Side-chain replacements in a minibinder against a DNA-binding response regulator

The target is a DNA-binding response regulator, and the sequence used here may cover only part of the protein. Its site combines helices, a strand and neighboring loops.

Target sequence: MRILVVEDPPEWAETVSRHVAGLGHDVHTCGTLHDALDRIRREPPQILVSGAPLPDGDMLAHIAALHRAFPTMGIIVLTANVRITTQLQGMSDGADHYLIKPVQLPLLAVTLSALERRLVTASPAPPQPGDWTLDVESRQLRSAQGEQVSLTAKESIVMASLIQSPKFPISHKRLSQILGYPEVIYDKHRIDALLYRVRKKLATIHGTPMQIRNIYSEGSLLVLRDISVRLAARACPSRA

Starting binder, 71 residues: MRPYPITPQNVATVRQLLNFFTNDDVREFLRLSESEMVQKLYYALRTEFDPGDPRVQEVVALFEAEIRRRS

Computed backbone of the complex, before any changes:
Amino acid sequence: MRILVVEDPPEWAETVSRHVAGLGHDVHTCGTLHDALDRIRREPPQILVSGAPLPDGDMLAHIAALHRAFPTMGIIVLTANVRITTQLQGMSDGADHYLIKPVQLPLLAVTLSALERRLVTASPAPPQPGDWTLDVESRQLRSAQGEQVSLTAKESIVMASLIQSPKFPISHKRLSQILGYPEVIYDKHRIDALLYRVRKKLATIHGTPMQIRNIYSEGSLLVLRDISVRLAARACPSRA
Amino acid sequence: MRPYPITPQNVATVRQLLNFFTNDDVREFLRLSESEMVQKLYYALRTEFDPGDPRVQEVVALFEAEIRRRS
Repeated sequence: MRILVVEDPPEWAETVSRHVAGLGHDVHTCGTLHDALDRIRREPPQILVSGAPLPDGDMLAHIAALHRAFPTMGIIVLTANVRITTQLQGMSDGADHYLIKPVQLPLLAVTLSALERRLVTASPAPPQPGDWTLDVESRQLRSAQGEQVSLTAKESIVMASLIQSPKFPISHKRLSQILGYPEVIYDKHRIDALLYRVRKKLATIHGTPMQIRNIYSEGSLLVLRDISVRLAARACPSRA
Repeated sequence: MRPYPITPQNVATVRQLLNFFTNDDVREFLRLSESEMVQKLYYALRTEFDPGDPRVQEVVALFEAEIRRRS
């Protein structure tokens, strides 16, 4: 794969590049956001591996635009902020992976291998043998077979948040923030009650293909069985 | 078992292994990793994650197999 590594300082960028080249990839490096964006515009890599922040800006601010301009480019972000690795993972206009710095080189190696497989075999839309869609505005969770579950506004927001965080638990404090509650009025029982109601509604679906699991000390996670679920396509007012 | 410090980085790494990788990828990660890293991540996995979760159980088994192979 043709890979652009964007990191600072130069010693770390060289270490990452040597490791990636040792895996058999064609690797180029640069140390700044401006240089990276110029290189991507001239010749987009198949995979971008970028630190955030960089000396001249933050690559995170550009990920949505890069994804839109280069939809087939794989994106891995290396960040010092652990919260970003849990908060941004799984967003449709975000990077494919967010890894914590200093990154373990074995983790980067298997991340590249997994991403390469997805890029080589990727379909823009997966097959839909049991696909579900959530429409947050209508508050309807629908199957391709016509099964429907009606959610309240808050239940729909919780469900959307879980759908956007596949395999990553969302803490109950984070769910409270997403629902718009001020931190001073955080109420664990309110969040637990909301999650309970969503679980009961999901349990009405034949075969129970969607479950909300509590991951101890990490929060709640949506678990899928033999189905996919996604948000309904719509314009996002905060995207350029 | 001697406790290792549990760091946010190690928890994040375990979460990545649980969520984004096949069993074959996790085996490769473990094969590439130094024994001290394997032990630190195993401790974080066993301490910070739900032992009743089927995916956690799968990855625990992969760690234990690699630890045994190296002994």

At the outset, the binder's first helix lies near target Val82, Tyr98, Ile100 and Gln104, while its second helix faces the target helix bearing Pro106, Leu107, Val110 and Arg117. All structures and outcomes here come from computation, not from experiment. Each trial makes one replacement in the best design so far and is compared with that design, and only improvements are carried forward.

Trial 1. What does F29V do in the binder's second helix?

Result: Predicted affinity decreases. Phe29 rests against target Pro106, Leu107 and Val110, whereas valine no longer reaches Pro106. Small contacts appear elsewhere, but binder Gln9 loses its hydrogen bond to the backbone of target Pro102. The shorter side chain probably covers this nonpolar patch less well.

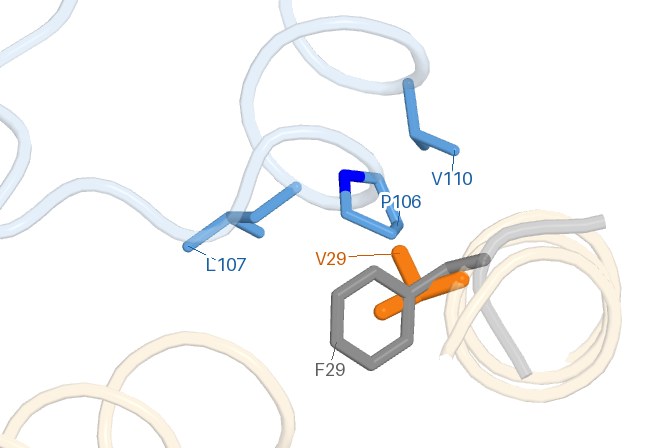
F29V beside target Pro106, Leu107 and Val110, with the old side chain in gray, the new one in orange and target residues in blue. Here and below, any dashes link polar atoms that lie close in one sampled model; the text goes by what most predictions agree on, which may be fewer bonds.

Trial 2. How does N19Y fare in the first helix?

Result: The replacement is predicted to be neutral. Asn19 only grazes target Lys167 and Pro169. The binder shifts, and tyrosine merely brushes target Arg174, so the added ring apparently finds little to bury itself against.

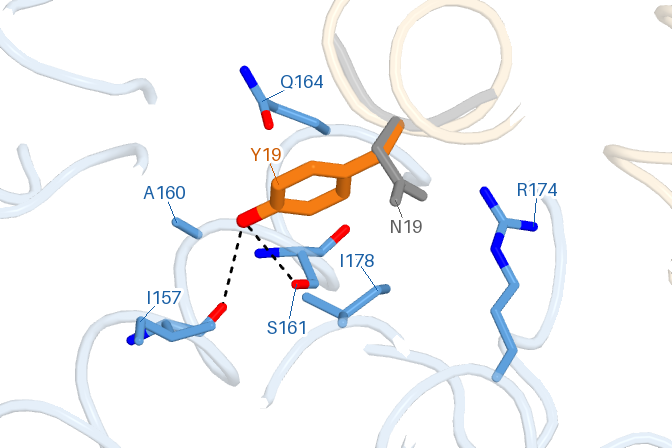
N19Y near target Gln164, Arg174 and Ile178, with the old binder superimposed on the new pose.

Trial 3. What follows from F21A, in the loop after the first helix?

Result: Predicted affinity is about unchanged. Phe21 contacts target Leu107, Val110, Thr111 and Ala114, while alanine has no lasting partner. The binder moves, bringing its Gln16 and Leu17 against target Leu107, and Gln16 switches its hydrogen bond from the backbone of target Tyr98 to His97. These adjustments may offset the missing ring.

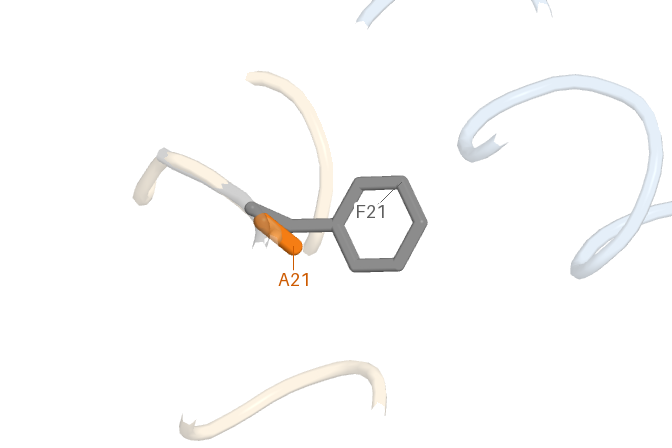
F21A with the old binder superimposed on the new pose and no target residue near enough to draw.

Trial 4. What happens when N19E puts a negative charge on the first helix?

Result: Predicted binding stays much the same. Glutamate lies against target Ile215 but also comes close to target Glu218. Repulsion between like charges may cancel whatever the new contact offers.

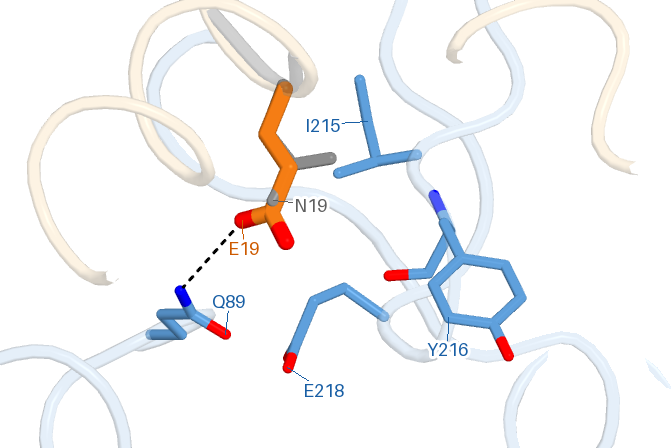
N19E near target Gln89, Ile215, Tyr216 and Glu218, with the old binder overlaid on the new pose.

Trial 5. How does the design respond to F20M, in the loop after the first helix?

Result: Predicted affinity increases, and F20M is carried forward. Phe20 touches target Gln89 and Phe168, whereas methionine meets His97, Lys167 and Phe168. A flexible nonpolar chain may follow this mixed surface more closely than a rigid ring does.

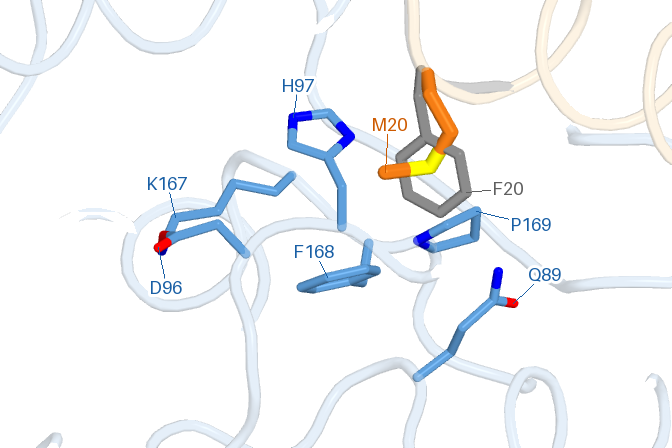
F20M among target Gln89, His97, Lys167 and Phe168, with the old binder overlaid on the new pose.

Trial 6. What is the effect of S33V, in the loop after the second helix?

Result: It is computed to be strongly unfavorable. Ser33 hardly reaches target Pro106. Valine settles against that proline, but binder Thr13 loses its hydrogen bond to target Gln104. The contacts alone do not explain so large a drop, though a branched side chain might strain the loop.

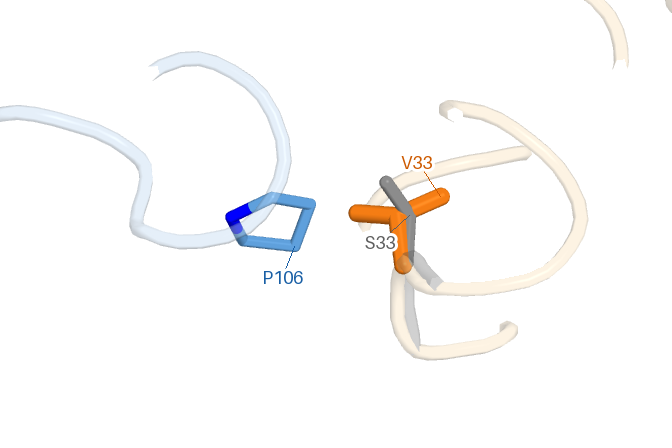
S33V beside target Pro106, with the old binder superimposed on the new pose.

Trial 7. What comes of D53N, which removes a charge from a later binder loop?

Result: The change is predicted to be neutral. Asp53 skims target Asn214, while asparagine meets target Phe168 in a shifted pose. Binder Phe49 also reaches Phe168, and binder Asn19 hydrogen-bonds to target Ser165. However, binder Asp50 approaches the like charge of target Glu218, perhaps offsetting those gains.

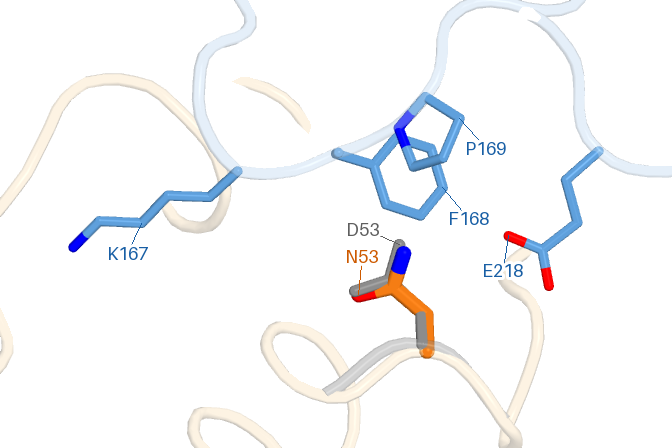
D53N near target Lys167, Phe168, Pro169 and Glu218, with the old binder overlaid on the new pose.

Trial 8. What does adding a hydroxyl group through F21Y do?

Result: Predicted affinity holds roughly level. Tyrosine keeps target Leu107, Val110 and Thr111, exchanges Ala114 for His97, and hydrogen-bonds to Thr111. The binder shifts and gains contact with target Val82 and Ile100, but its Gln9 and Thr13 lose their hydrogen bonds. Gains and losses seem to balance.

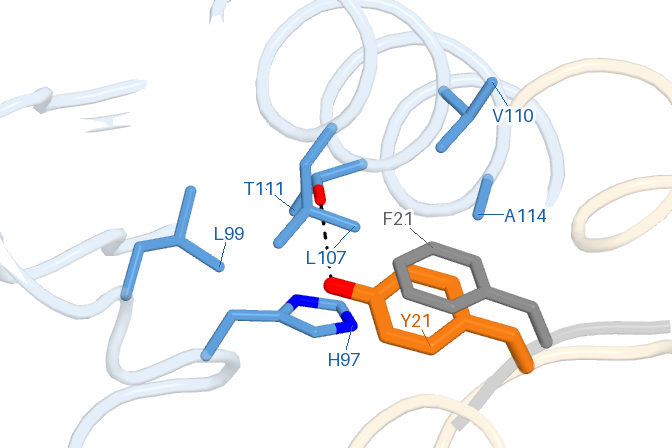
F21Y among target His97, Leu107, Val110, Thr111 and Ala114.

Trial 9. How does T13I fare in the first helix?

Result: It is predicted to boost binding and joins F20M in the best design so far. Thr13 touches and hydrogen-bonds to target Gln104. In a shifted pose, isoleucine instead lies against target Ile100 and Leu107. Covering these hydrophobic side chains likely outweighs losing both that bond and the one from binder Gln9 to the backbone of target Pro102.

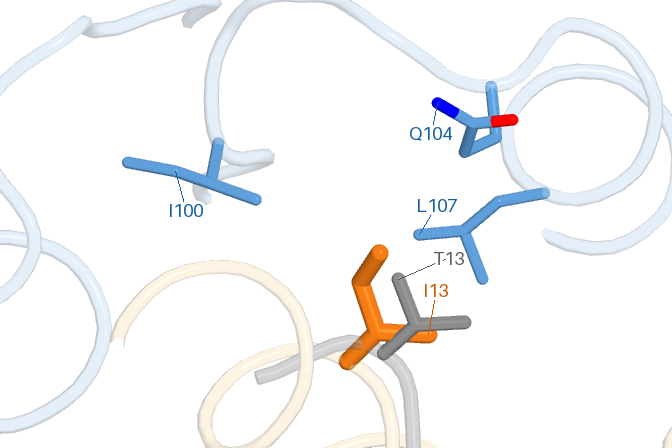
T13I beside target Ile100, Gln104 and Leu107.

Trial 10. What happens when F21L replaces the loop's aromatic ring with an aliphatic chain?

Result: Predicted affinity rises, and F21L is kept alongside T13I/F20M. Of the target residues that phenylalanine touches, leucine retains only Val110. Meanwhile binder Ala12 reaches target Ile100, and binder Gln16 meets target Leu99 and moves its hydrogen bond from the Tyr98 backbone to His97. Leucine may let the first helix settle while preserving a contact that alanine lacks, although alanine was tried in an earlier design.

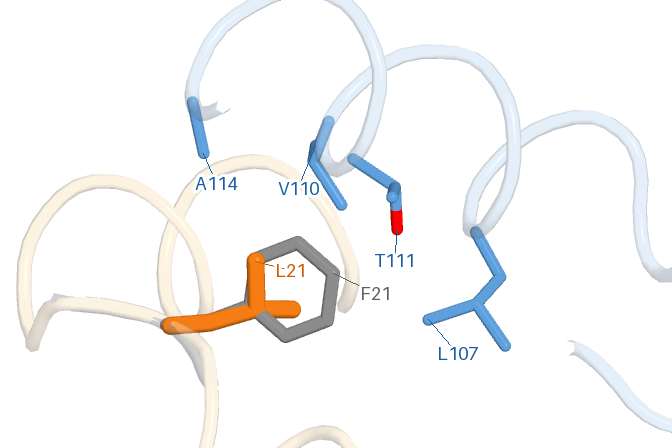
F21L near target Leu107, Val110, Thr111 and Ala114, with the old binder superimposed on the new pose.

Trial 11. What does S33W do in the loop after the second helix?

Result: The replacement is predicted to be highly deleterious. Serine sits at the edge of target Pro106, but the tryptophan variant cannot be placed reliably, so its contacts are unknown. Together with S33V, this suggests that the loop tolerates larger hydrophobic residues poorly.

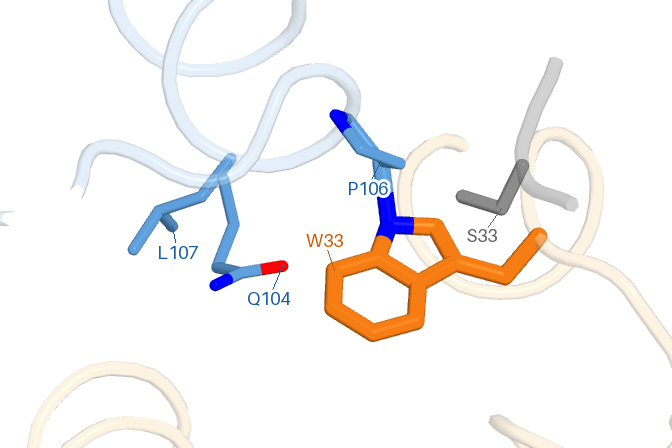
S33W with target Gln104, Pro106 and Leu107.

Trial 12. How does the design respond to D25N in the second helix?

Result: Predicted affinity falls sharply. Asp25 forms a salt bridge with target Arg117, whereas asparagine only brushes target Val110, Ser113 and Ala114. The binder moves, its Gln16 loses the hydrogen bond to target His97, and its Met20 leaves target Gln89 and His97 for Val110. Since aspartate and asparagine are similar in size, the charge probably holds this arrangement in place.

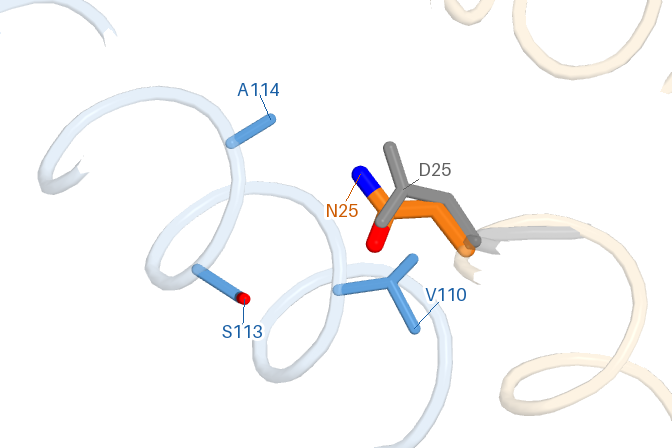
D25N near target Val110, Ser113 and Ala114, with the old binder overlaid on the new pose.

Trial 13. What follows from I13Q in the first helix?

Result: It is predicted to diminish binding greatly. The pose changes, yet glutamine touches target Ile100 and Leu107 just as isoleucine does. The likely difference is chemical, because an amide pressed against hydrocarbon gives up water without gaining a hydrogen-bond partner.

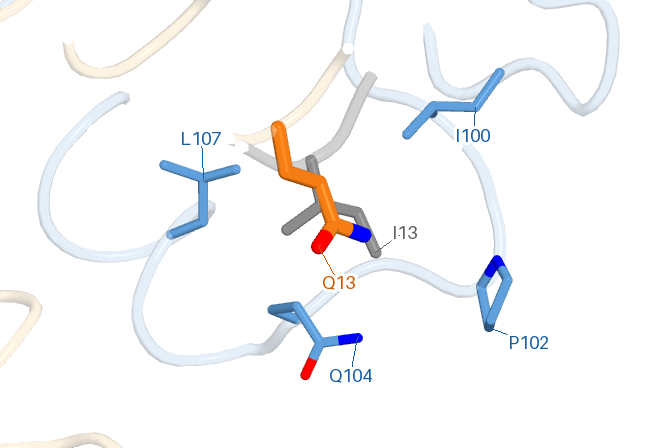
I13Q among target Ile100, Pro102, Gln104 and Leu107.

Trial 14. What is the effect of E28V in the second helix?

Result: Predicted affinity is essentially unchanged. Both glutamate and valine lean on target Val110, which suggests that side-chain carbons supply this contact and the charge matters little.

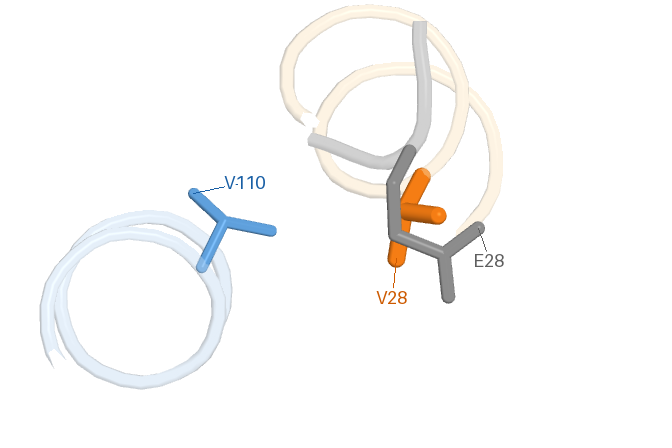
E28V beside target Val110.

Trial 15. What happens when I13K brings a positive charge to the first helix?

Result: The change is computed to be unfavorable. Lysine still touches target Ile100 and Leu107, and adds hydrogen bonds to Gln104 and the Pro102 backbone. Binder Gln9 gains target Val82, while binder Gln16 loses Leu107. The new bonds may explain why lysine costs less than glutamine, but they apparently cannot make up for isoleucine's hydrophobic fit.

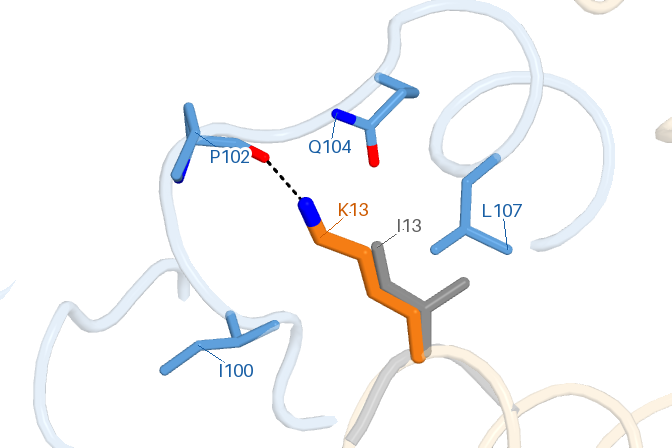
I13K among target Ile100, Pro102, Gln104 and Leu107.

Trial 16. How does A12T fare in the first helix?

Result: Predicted affinity decreases steeply. Threonine keeps alanine's contact with target Ile100 and adds Thr85. However, binder Pro8 leaves target Val82, and binder Gln16 loses target Leu107 and trades its His97 hydrogen bond for one to the Tyr98 backbone. Branching close to the backbone may stop the helix from seating closely.

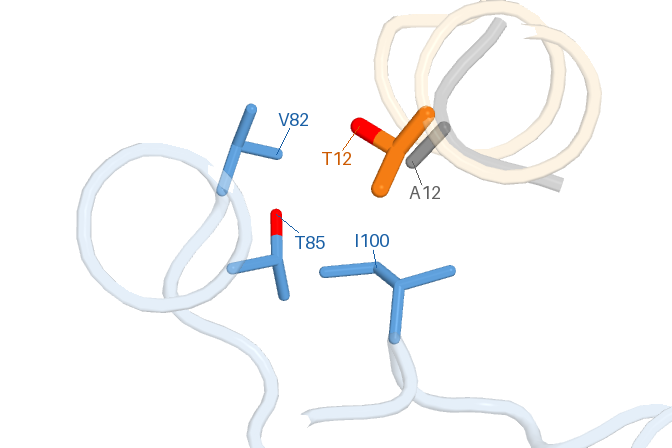
A12T beside target Val82, Thr85 and Ile100.

Trial 17. What does A12Q do at the same position?

Result: It is predicted to be deleterious. Glutamine retains target Ile100, reaches Val82 and hydrogen-bonds to Thr86, but binder Ile13 loses its contact with Ile100. As with threonine, a larger residue seems to gain contacts at its neighbors' expense.

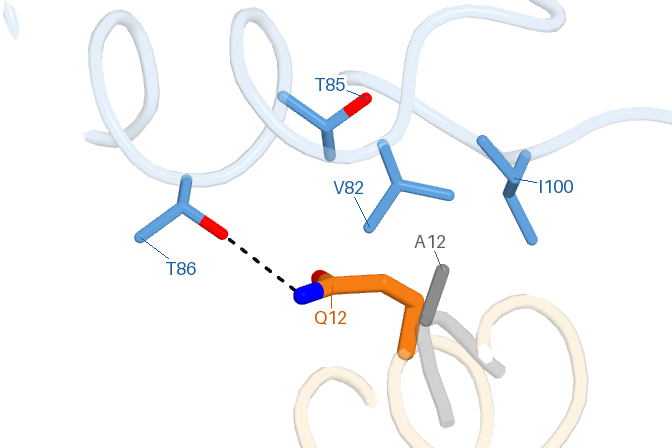
A12Q among target Val82, Thr85, Thr86 and Ile100.

Trial 18. What comes of F29Q in the second helix?

Result: Predicted affinity falls by a wide margin. Phe29 covers target Pro106, Leu107 and Val110, while the glutamine variant yields no dependable model of the complex. Read with F29V, this suggests that the patch needs both size and hydrophobic character.

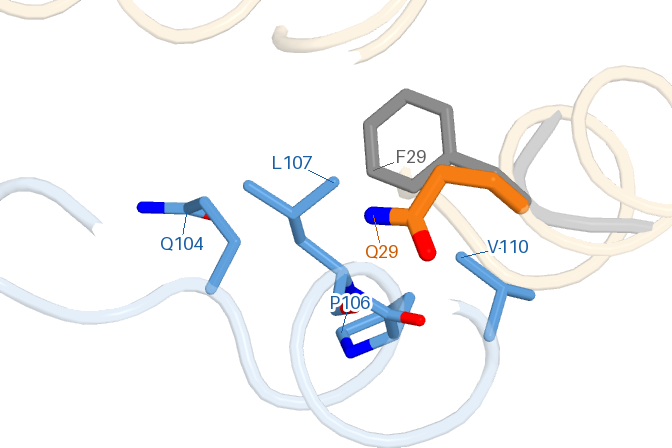
F29Q near target Gln104, Pro106, Leu107 and Val110, with the variant superimposed on the earlier design's pose.

The best design overall is T13I/F20M/F21L. Its predicted binding is far better than that of the starting design, and its interface is modelled with confidence.

Final sequence: MRPYPITPQNVAIVRQLLNMLTNDDVREFLRLSESEMVQKLYYALRTEFDPGDPRVQEVVALFEAEIRRRS

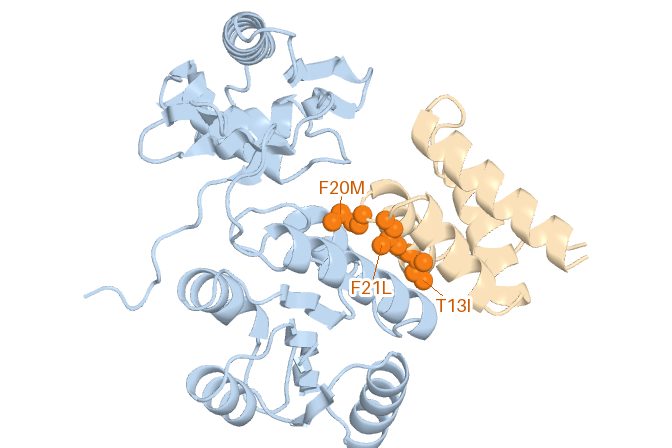
The whole final complex, with the target in pale blue, the binder in pale orange and the T13I/F20M/F21L side chains as orange spheres.

For this target, the predictions favor a hydrophobic center, with binder Ile13 against target Ile100 and Leu107 and binder Phe29 across target Pro106, Leu107 and Val110. They also favor a negative charge at binder position 25, paired with target Arg117. In the loop between the first two helices, the preferred residues are nonpolar and flexible: Met20 by target Gln89 and His97, and Leu21 by target Val110. A small Ala12 appears to let the first helix sit close, where binder Gln16 hydrogen-bonds to target His97 and Thr111, although Gln16 itself was never varied.

The replacements tried at binder positions 19, 28 and 53 make little predicted difference. The predictions argue against polar residues at 13, smaller or polar residues at 29, loss of the charge at 25, added bulk at 12, and larger hydrophobic residues in place of Ser33, even when such a change brings a new contact or hydrogen bond.